# Editing a nanobody against the helical face of a DUF6673 protein

The site on this DUF6673 domain-containing protein from Anaerotruncus poses a mixed chemical problem. Its helices present aromatic and aliphatic side chains alongside serines, amides and charged groups, so a binder must cover greasy surface without leaving polar atoms buried and unpaired. All structures and binding effects described here are computed by a prediction model, not measured in a laboratory.

Target sequence: MVKKFEFGSSRLDLDIAGNTFSISVADAGLAERLSRFGEEAIERSQNIRESEDVARQLAEACDFCDRTLDGVLGGGASEKIFSGREKDLFERIEVMNFLIDEINAFRAERLQKYSPNRAARRVKK

Starting nanobody (VHH) sequence: QVQLVESGGALVQPGGSLRLSCAASGFPVIFFQFRWYRQAPGKEREWVAGMGPGEGGTSYEDSVKGRFTISRDDARNTVYLQMNSLKPEDTAVYYCNVNVALNYWGQGTQVTVSS

The predicted pose of the binder on its target:
């Protein structure tokens, strides 16, 4: 009997606003980009709250979200997702939350597969 | 400095009501997704309710639908969980959570529903 080893897929497939994307969640740079996004999002949220130029701060925050989406999903992703829509920060945050949740869920499932106590480490939605 | 502080946990009789508070500091609550979780003794932490940023929707675990309501007060920078028609099976430590690429948690507040 031949013993086999096959590599599992590290790609997460997503449908966002009718657009399909495929990303590698094994990329260590992805984890760093998400960590930096979280930190800067907190800082930018305070700047918007304290700003006398709220419109500019909201636009800059949208641009930041769009750059992050493009860096994670591939160039042009934010343009596809938000095509025909007004520049809306809350919509961008909801897309980022969806993306973060799906990445974390996919990574948790993979980690569970290789953990010594897989049955005892269930992830809820 | 991101901080979440839960309060409002107490001992109540079955059928009673409580309102839990999650006071946030270091960021405005309106821009972030909030969730309530609970953990009963000897059980895994379970999701209870969630609220999206801005005018984002709310969602609830099936066993609490119609009894629990998540809400937000932006002026006080606080998220609430209104719990009505409490049952002994609602006894748990309740935690609030904010998801910003990394999860931030409060220390929890104890809710006990007992005769």
């Amino acid at each position: 009997m031949v013993k086999k080893f096959e590599f599992g897929s590290s790609r997460l497939d997503l449908d966002i606003a009718g657009n399909t994307f495929s990303i590698s969640v094994a990329d260590a740079g992805l984890a760093e980009r998400l960590s930096r996004f979280g930190e800067e999002a907190i800082e930018r949220s305070q700047n918007i709250r304290e700003s006398e130029d709220v419109a500019r701060q909201l636009a800059e925050a949208c641009d930041f979200c769009d750059r992050t989406l493009d860096g994670v999903l591939g160039g042009g992703a934010s343009e596809k997702i938000f095509s025909g829509r007004e520049k809306d920060l809350f919509e961008r945050i909801e897309v980022m939350n969806f993306l973060i949740d799906e990445i974390n869920a996919f990574r948790a499932e993979r980690l569970q597969k290789y953990s010594p106590n897989r049955a005892a480490r269930r992830v809820k939605k | 400095q991101v901080q979440l502080v839960e309060s409002g946990g107490a001992l109540v009789q079955p059928g009673g009501s409580l309102r839990l508070s999650c006071a946030a500091s270091g960021f405005p609550v309106i821009f972030f997704q909030f969730r309530w979780y609970r953990q009963a003794p000897g059980k895994e932490r379970e999701w209870v309710a969630g609220m999206g940023p801005g005018e984002g929707g709310t969602s609830y675990e099936d066993s609490v639908k119609g009894r629990f309501t998540i809400s937000r007060d932006d002026a006080r920078n606080t998220v609430y969980l209104q719990m009505n028609s409490l049952k002994p099976e609602d006894t748990a430590v309740y935690y609030c959570n904010v998801n910003v690429a990394l999860n931030y948690w409060g220390q929890g507040t104890q809710v006990t529903v007992s005769s």

Numbering is sequential along each chain and follows no antibody scheme. Edits always refer to the binder.

In the starting design, CDR1 lies against target I42, S45, Q46, I48 and R49 and reaches L89, F90 and I93. CDR2 meets target F90, I93 and E94, while CDR3 touches target L34, G38 and D101. This design is the first running best.

## F32L/G54R/Y104F

F32 in CDR1 rests on target I42 and S45, while G54 in CDR2 grazes target F90 and Y104 in CDR3 grazes target I42. It would seem that F32L/G54R/Y104F leaves predicted affinity far lower. No reliable pose emerges, so the loss cannot be assigned to any one edit.

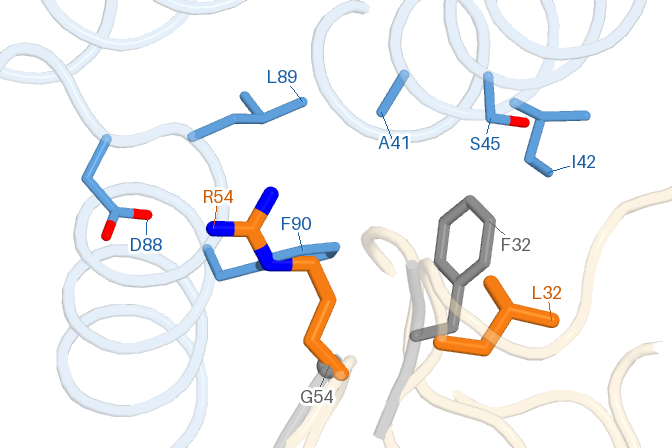
G54R and F32L, laid onto the earlier pose near target I42, S45 and F90, with old side chains gray, new ones orange and target residues blue. Here and below, any dashes link polar atoms that lie close in one sampled model; a bond that most other predictions lack is treated as absent in the text.

## F32N/A101G

This design replaces F32 again, together with A101 of CDR3, which contacts target L34. In the presence of F32N/A101G, predicted binding appears greatly diminished. The model cannot place the binder with confidence. Both edits remove nonpolar surface, and either could be responsible.

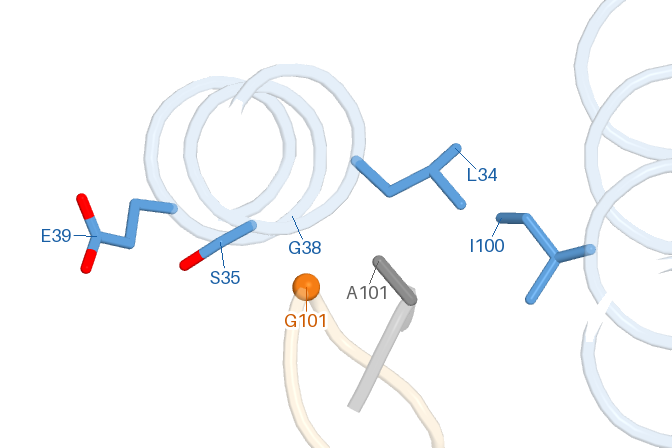
A101G, laid onto the earlier pose near target L34, S35 and I100.

## G54E

G54, at the edge of target F90, now changes alone. If G54E is made, binding is predicted to be much poorer. Again there is no trustworthy pose. Arginine and glutamate both feature in large losses here, so limited room or a need for glycine's backbone flexibility is a likelier cause than the sign of the charge.

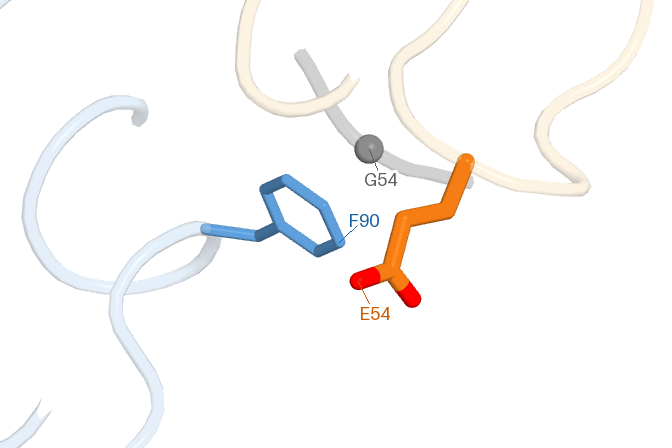
G54E beside target F90.

## F31T

F31 in CDR1 reaches target S45, I48, L89, F90 and I93. F31T appears highly detrimental to predicted binding, and no dependable complex is obtained. A small, partly polar threonine probably cannot fill the hydrophobic space that the ring occupies between helices.

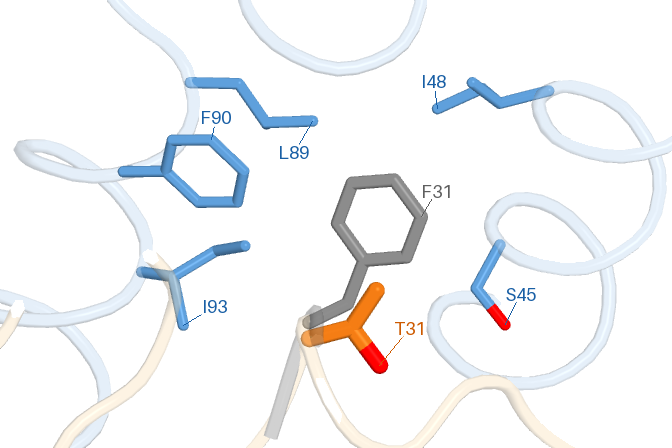
F31T, laid onto the earlier pose among target S45, I48, L89, F90 and I93.

## P28S/P53V/L102N

P28 in CDR1 lies against target S45, Q46 and R49, P53 in CDR2 covers target F90, I93 and E94, and L102 in CDR3 brushes target S35. P28S/P53V/L102N is expected to strengthen the complex, and all three edits enter the running best.

S28 keeps contact with S45 and R49 and forms a backbone hydrogen bond to S45. V53 stays on F90 and I93, while N102 only skims target S35 and E39. Binder F27 gains a backbone hydrogen bond to target Q46, although binder N99 loses its bond to target D101. Removing the prolines may let the loops settle more closely, but no edit is isolated.

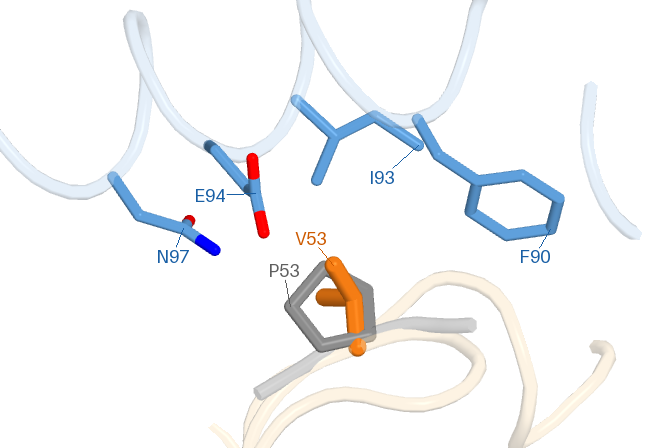
P53V near target F90, I93, E94 and N97.

## G26A/I30M/Y104K

In CDR1, G26 lightly touches target I42 and Q46, and I30 leans on target F90. Binder Y104 now sits against I42. It would seem that G26A/I30M/Y104K lowers predicted affinity, so it is not retained. A26 and M30 keep their predecessors' contacts, but K104 finds no stable partner, and binder V100 leaves target F37. A charge beside I42 may contribute, though the three effects cannot be separated.

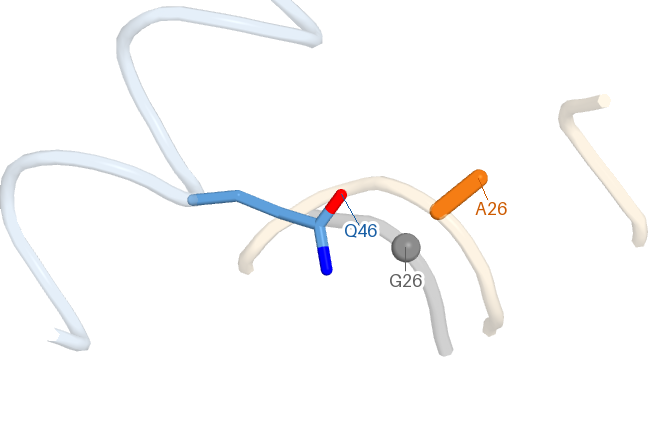
G26A beside target Q46.

## I30N/F32L/V53M

I30 contacts target F90, F32 covers target A41, I42 and S45, and V53 meets target F90 and I93. In the presence of I30N/F32L/V53M, modelled binding appears sharply diminished. No credible pose remains to interpret, although this is another large loss that includes a replacement of F32.

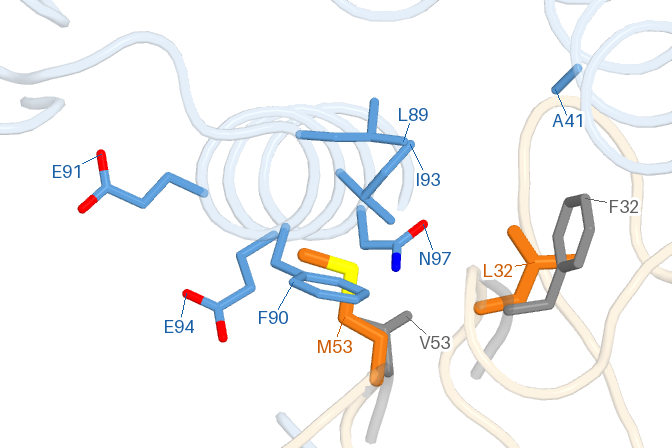
V53M and F32L near target A41, F90, I93 and E94.

## F32I

Here F32, which spans target A41, I42 and S45, is the only residue changed. If F32I is made, binding is expected to be far poorer. I32 retains just a glancing contact with I42. Hydrophobicity alone is evidently insufficient: the broad, flat ring probably fits this helix in a way that isoleucine, leucine and asparagine do not.

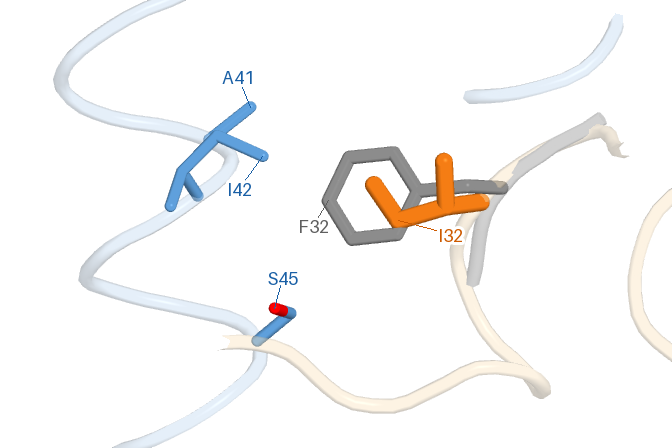
F32I facing target A41, I42 and S45.

## R35P

Binder R35, at the end of CDR1, forms a salt bridge with target D101. R35P appears roughly inconsequential for predicted binding and is not kept. P35 has no lasting target contact, which suggests that this ion pair adds little. Proline could still disturb the nanobody's own fold.

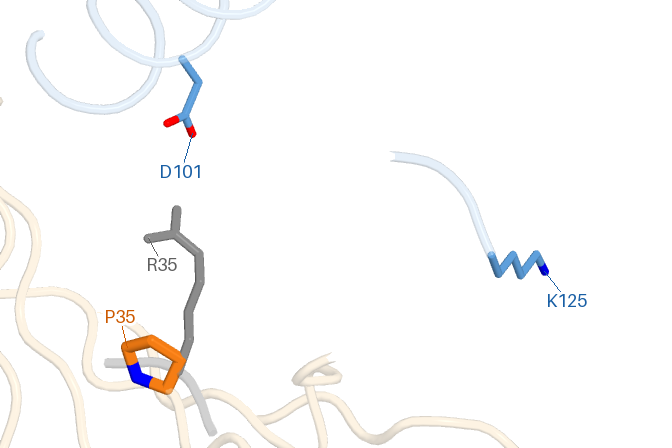
R35P near target D101 and K125.

## I30V

I30 rests against target F90. I30V is expected to leave the complex essentially unchanged, and the running best keeps isoleucine. V30 still reaches F90, so the extra carbon seems dispensable.

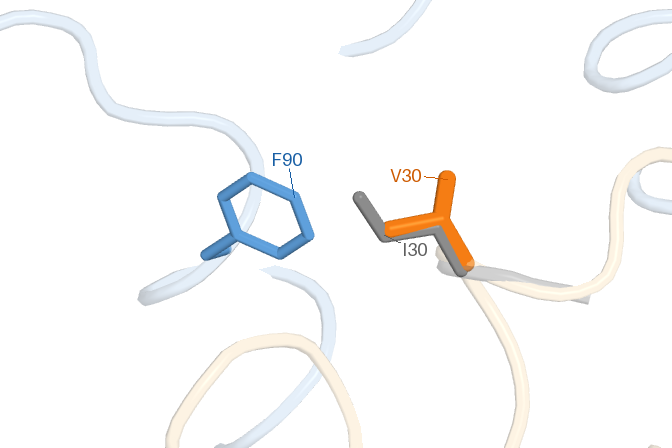
I30V beside target F90.

## Y104M

Binder Y104 lies against target I42. It would seem that Y104M leaves predicted affinity about where it was, and it is not adopted. M104 only brushes I42, and binder V100 leaves target F37, while binder N77 and N99 gain hydrogen bonds to target R49 and D101, respectively. These changes may offset one another.

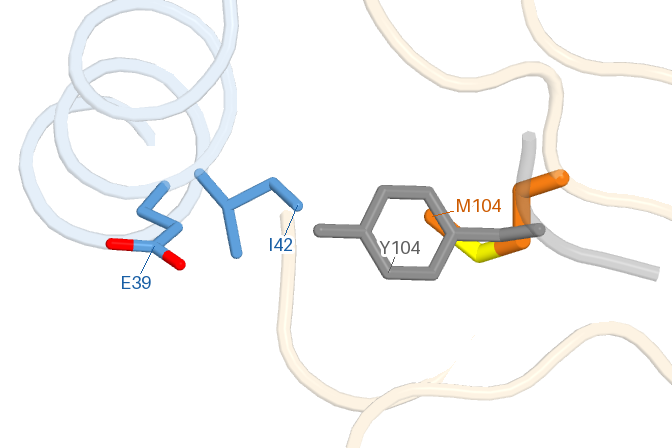
Y104M near target E39 and I42.

## I30M

The contact between I30 and target F90 is now probed with a longer side chain. In the presence of I30M, modelled binding appears largely unaffected, and the running best stands. M30 also meets F90, so the position seems to accept various nonpolar shapes. The earlier loss with G26A/I30M/Y104K therefore more likely involves the other edits.

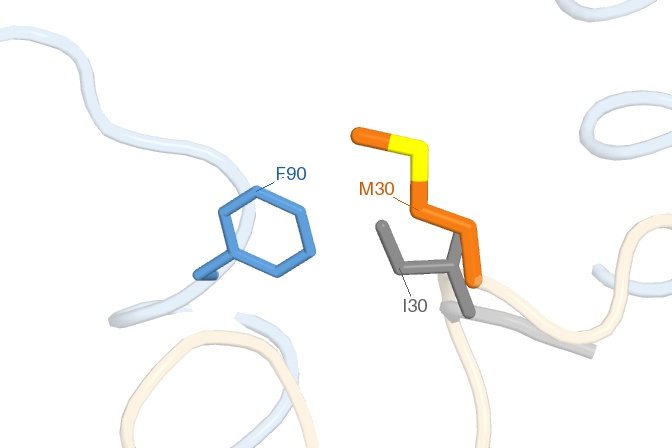
I30M beside target F90.

## S59E

S59 in CDR2 makes no persistent contact with the target. If S59E is made, predicted binding is comparable, and the edit is not carried forward. E59 likewise finds no steady partner and presumably remains in solvent.

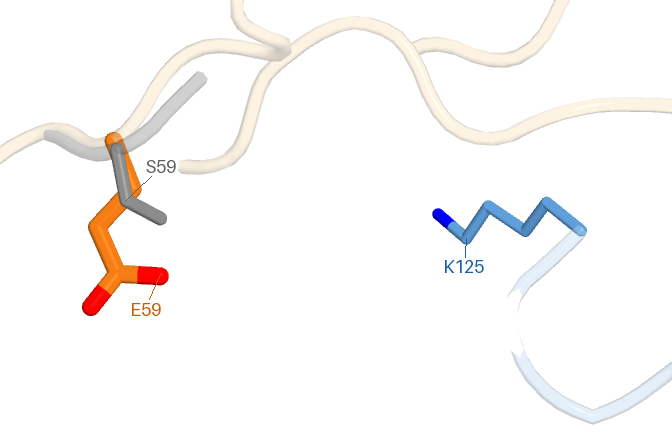
S59E with target K125.

## Q33R

Q33 in CDR1 only just reaches target N97 and D101. Q33R appears beneficial to predicted binding and joins the running best. R33 lies along N97 and forms a salt bridge with D101. The longer, positively charged side chain probably turns a marginal contact into a well-placed ion pair.

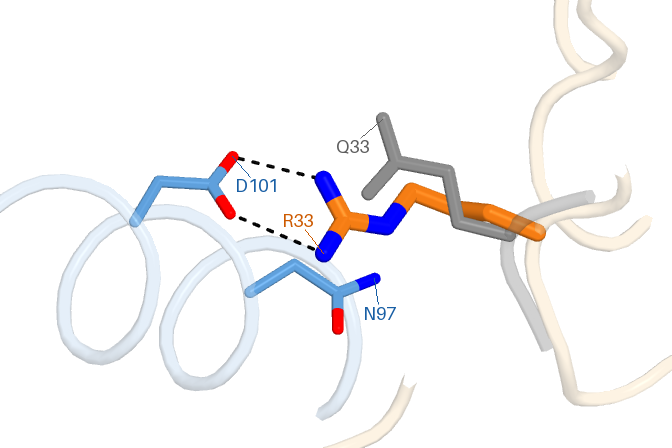
Q33R with target N97 and D101.

## F27Q

F27 in CDR1 contacts target I42 and makes a backbone hydrogen bond to target Q46. F27Q is expected to weaken the complex severely and is set aside. Q27 touches Q46 but loses both original interactions. Binder S28 also loses packing against target S45, and binder D74 and A75 lose backbone hydrogen bonds to target R49. The spread of these changes suggests that the ring both covers I42 and supports the loop's shape.

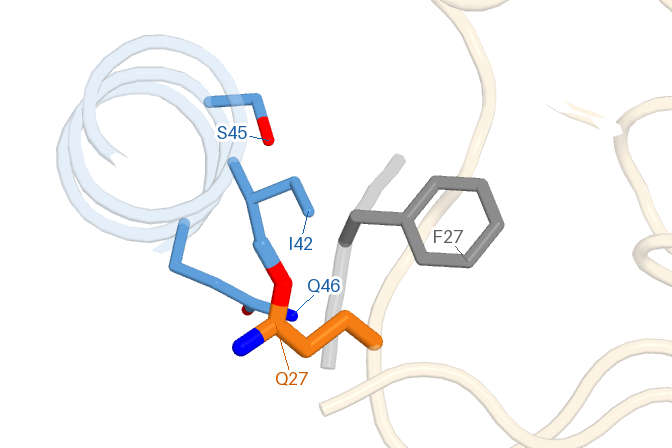
F27Q near target I42, S45 and Q46.

## S28D/V100N

S28 contacts target S45 and R49, with a backbone hydrogen bond to S45, while V100 in CDR3 sits on target G38. It would seem that S28D/V100N raises predicted affinity, and both edits pass into the running best.

D28 preserves the serine's contacts and adds a salt bridge to R49. N100 hydrogen-bonds to the backbone of G38, which is accessible because glycine has no side chain. Binder A101 also reaches target I100, binder N102 bonds to target S35, and binder R35 pairs with target D101 again. Binder F27 and A75 lose backbone hydrogen bonds. Better polar pairing plausibly explains the gain, but neither edit can be credited alone.

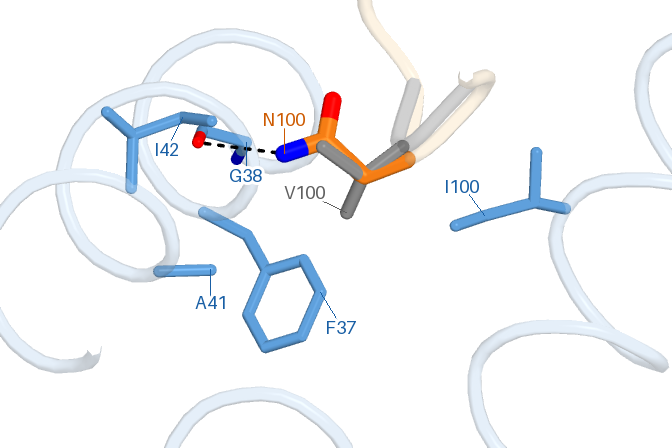
V100N near target F37, G38, A41 and I42.

## D28G/F31L/N100Q

D28 engages target S45 and R49, F31 contacts both of these plus target I48, L89, F90 and I93, and N100 bonds to target G38. In the presence of D28G/F31L/N100Q, predicted binding appears diminished, and the design is dropped. The pose shifts: G28 keeps only its backbone bond to S45, L31 loses R49 and I93, and Q100 trades G38 for target F37. Binder F32, R35 and A101 lose contacts too, so the cause may be distributed.

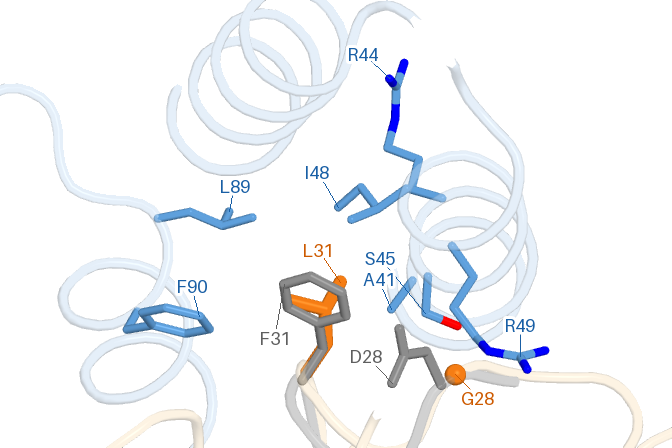
F31L and D28G near target S45, I48, R49, L89 and F90.

## F31L

F31, wedged among those same target residues, now changes alone. If F31L is made, binding is predicted to be much poorer, so phenylalanine stays. L31 keeps target S45, F90 and I93 but no longer reaches I48, R49 or L89, and binder D28 loses packing against S45. Like threonine, leucine seems too small to span the site. The contacts do not explain why this edit fares worse alone than with D28G and N100Q.

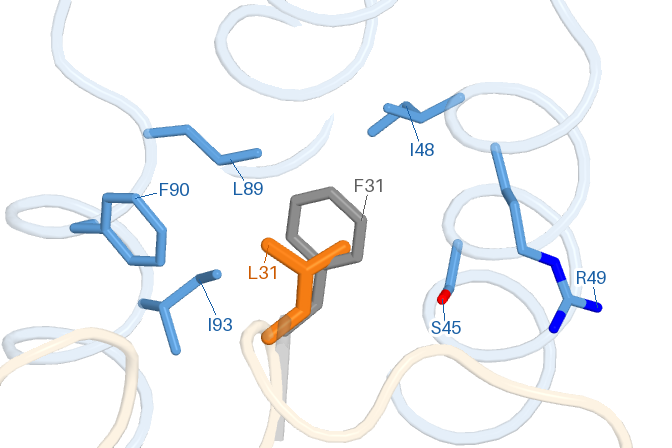
F31L among target S45, I48, R49, L89, F90 and I93.

## The overall best design

The best design carries P28D/Q33R/P53V/V100N/L102N relative to the start. It is predicted to bind far better than the starting nanobody, and its interface is modelled with confidence.

Final sequence: QVQLVESGGALVQPGGSLRLSCAASGFDVIFFRFRWYRQAPGKEREWVAGMGVGEGGTSYEDSVKGRFTISRDDARNTVYLQMNSLKPEDTAVYYCNVNNANNYWGQGTQVTVSS

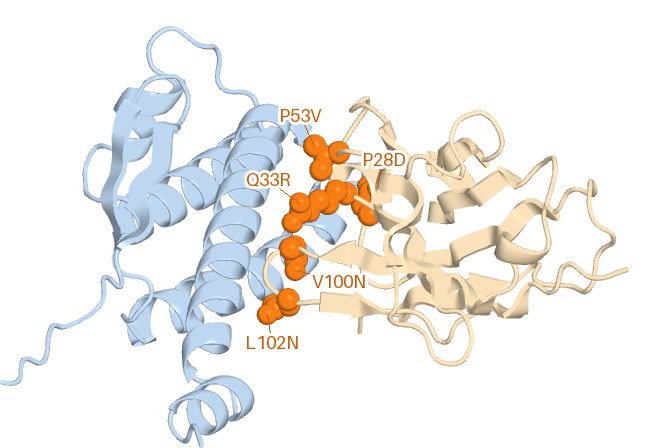
The final complex, with the target pale blue, the binder pale orange and side chains that differ from the start as orange spheres.

## What this target wants from a binder

The predictions favor an aromatic core in CDR1: binder F31 among target I48, L89, F90 and I93, F32 across target A41, I42 and S45, and F27 on target I42. Around it they favor complementary charges, with binder R33 facing target D101 and D28 facing target R49. Valine at binder position 53 fits against target F90 and I93, and asparagines at 100 and 102 hydrogen-bond to target G38 and S35. Of these surrounding residues, only R33 has a predicted benefit shown in isolation.

Binder position 30 tolerates isoleucine, valine or methionine, and the single edits at 35, 59 and 104 matter little. The predictions argue against smaller aliphatic or polar replacements for any of the three core phenylalanines, and against a long, charged side chain in place of binder G54.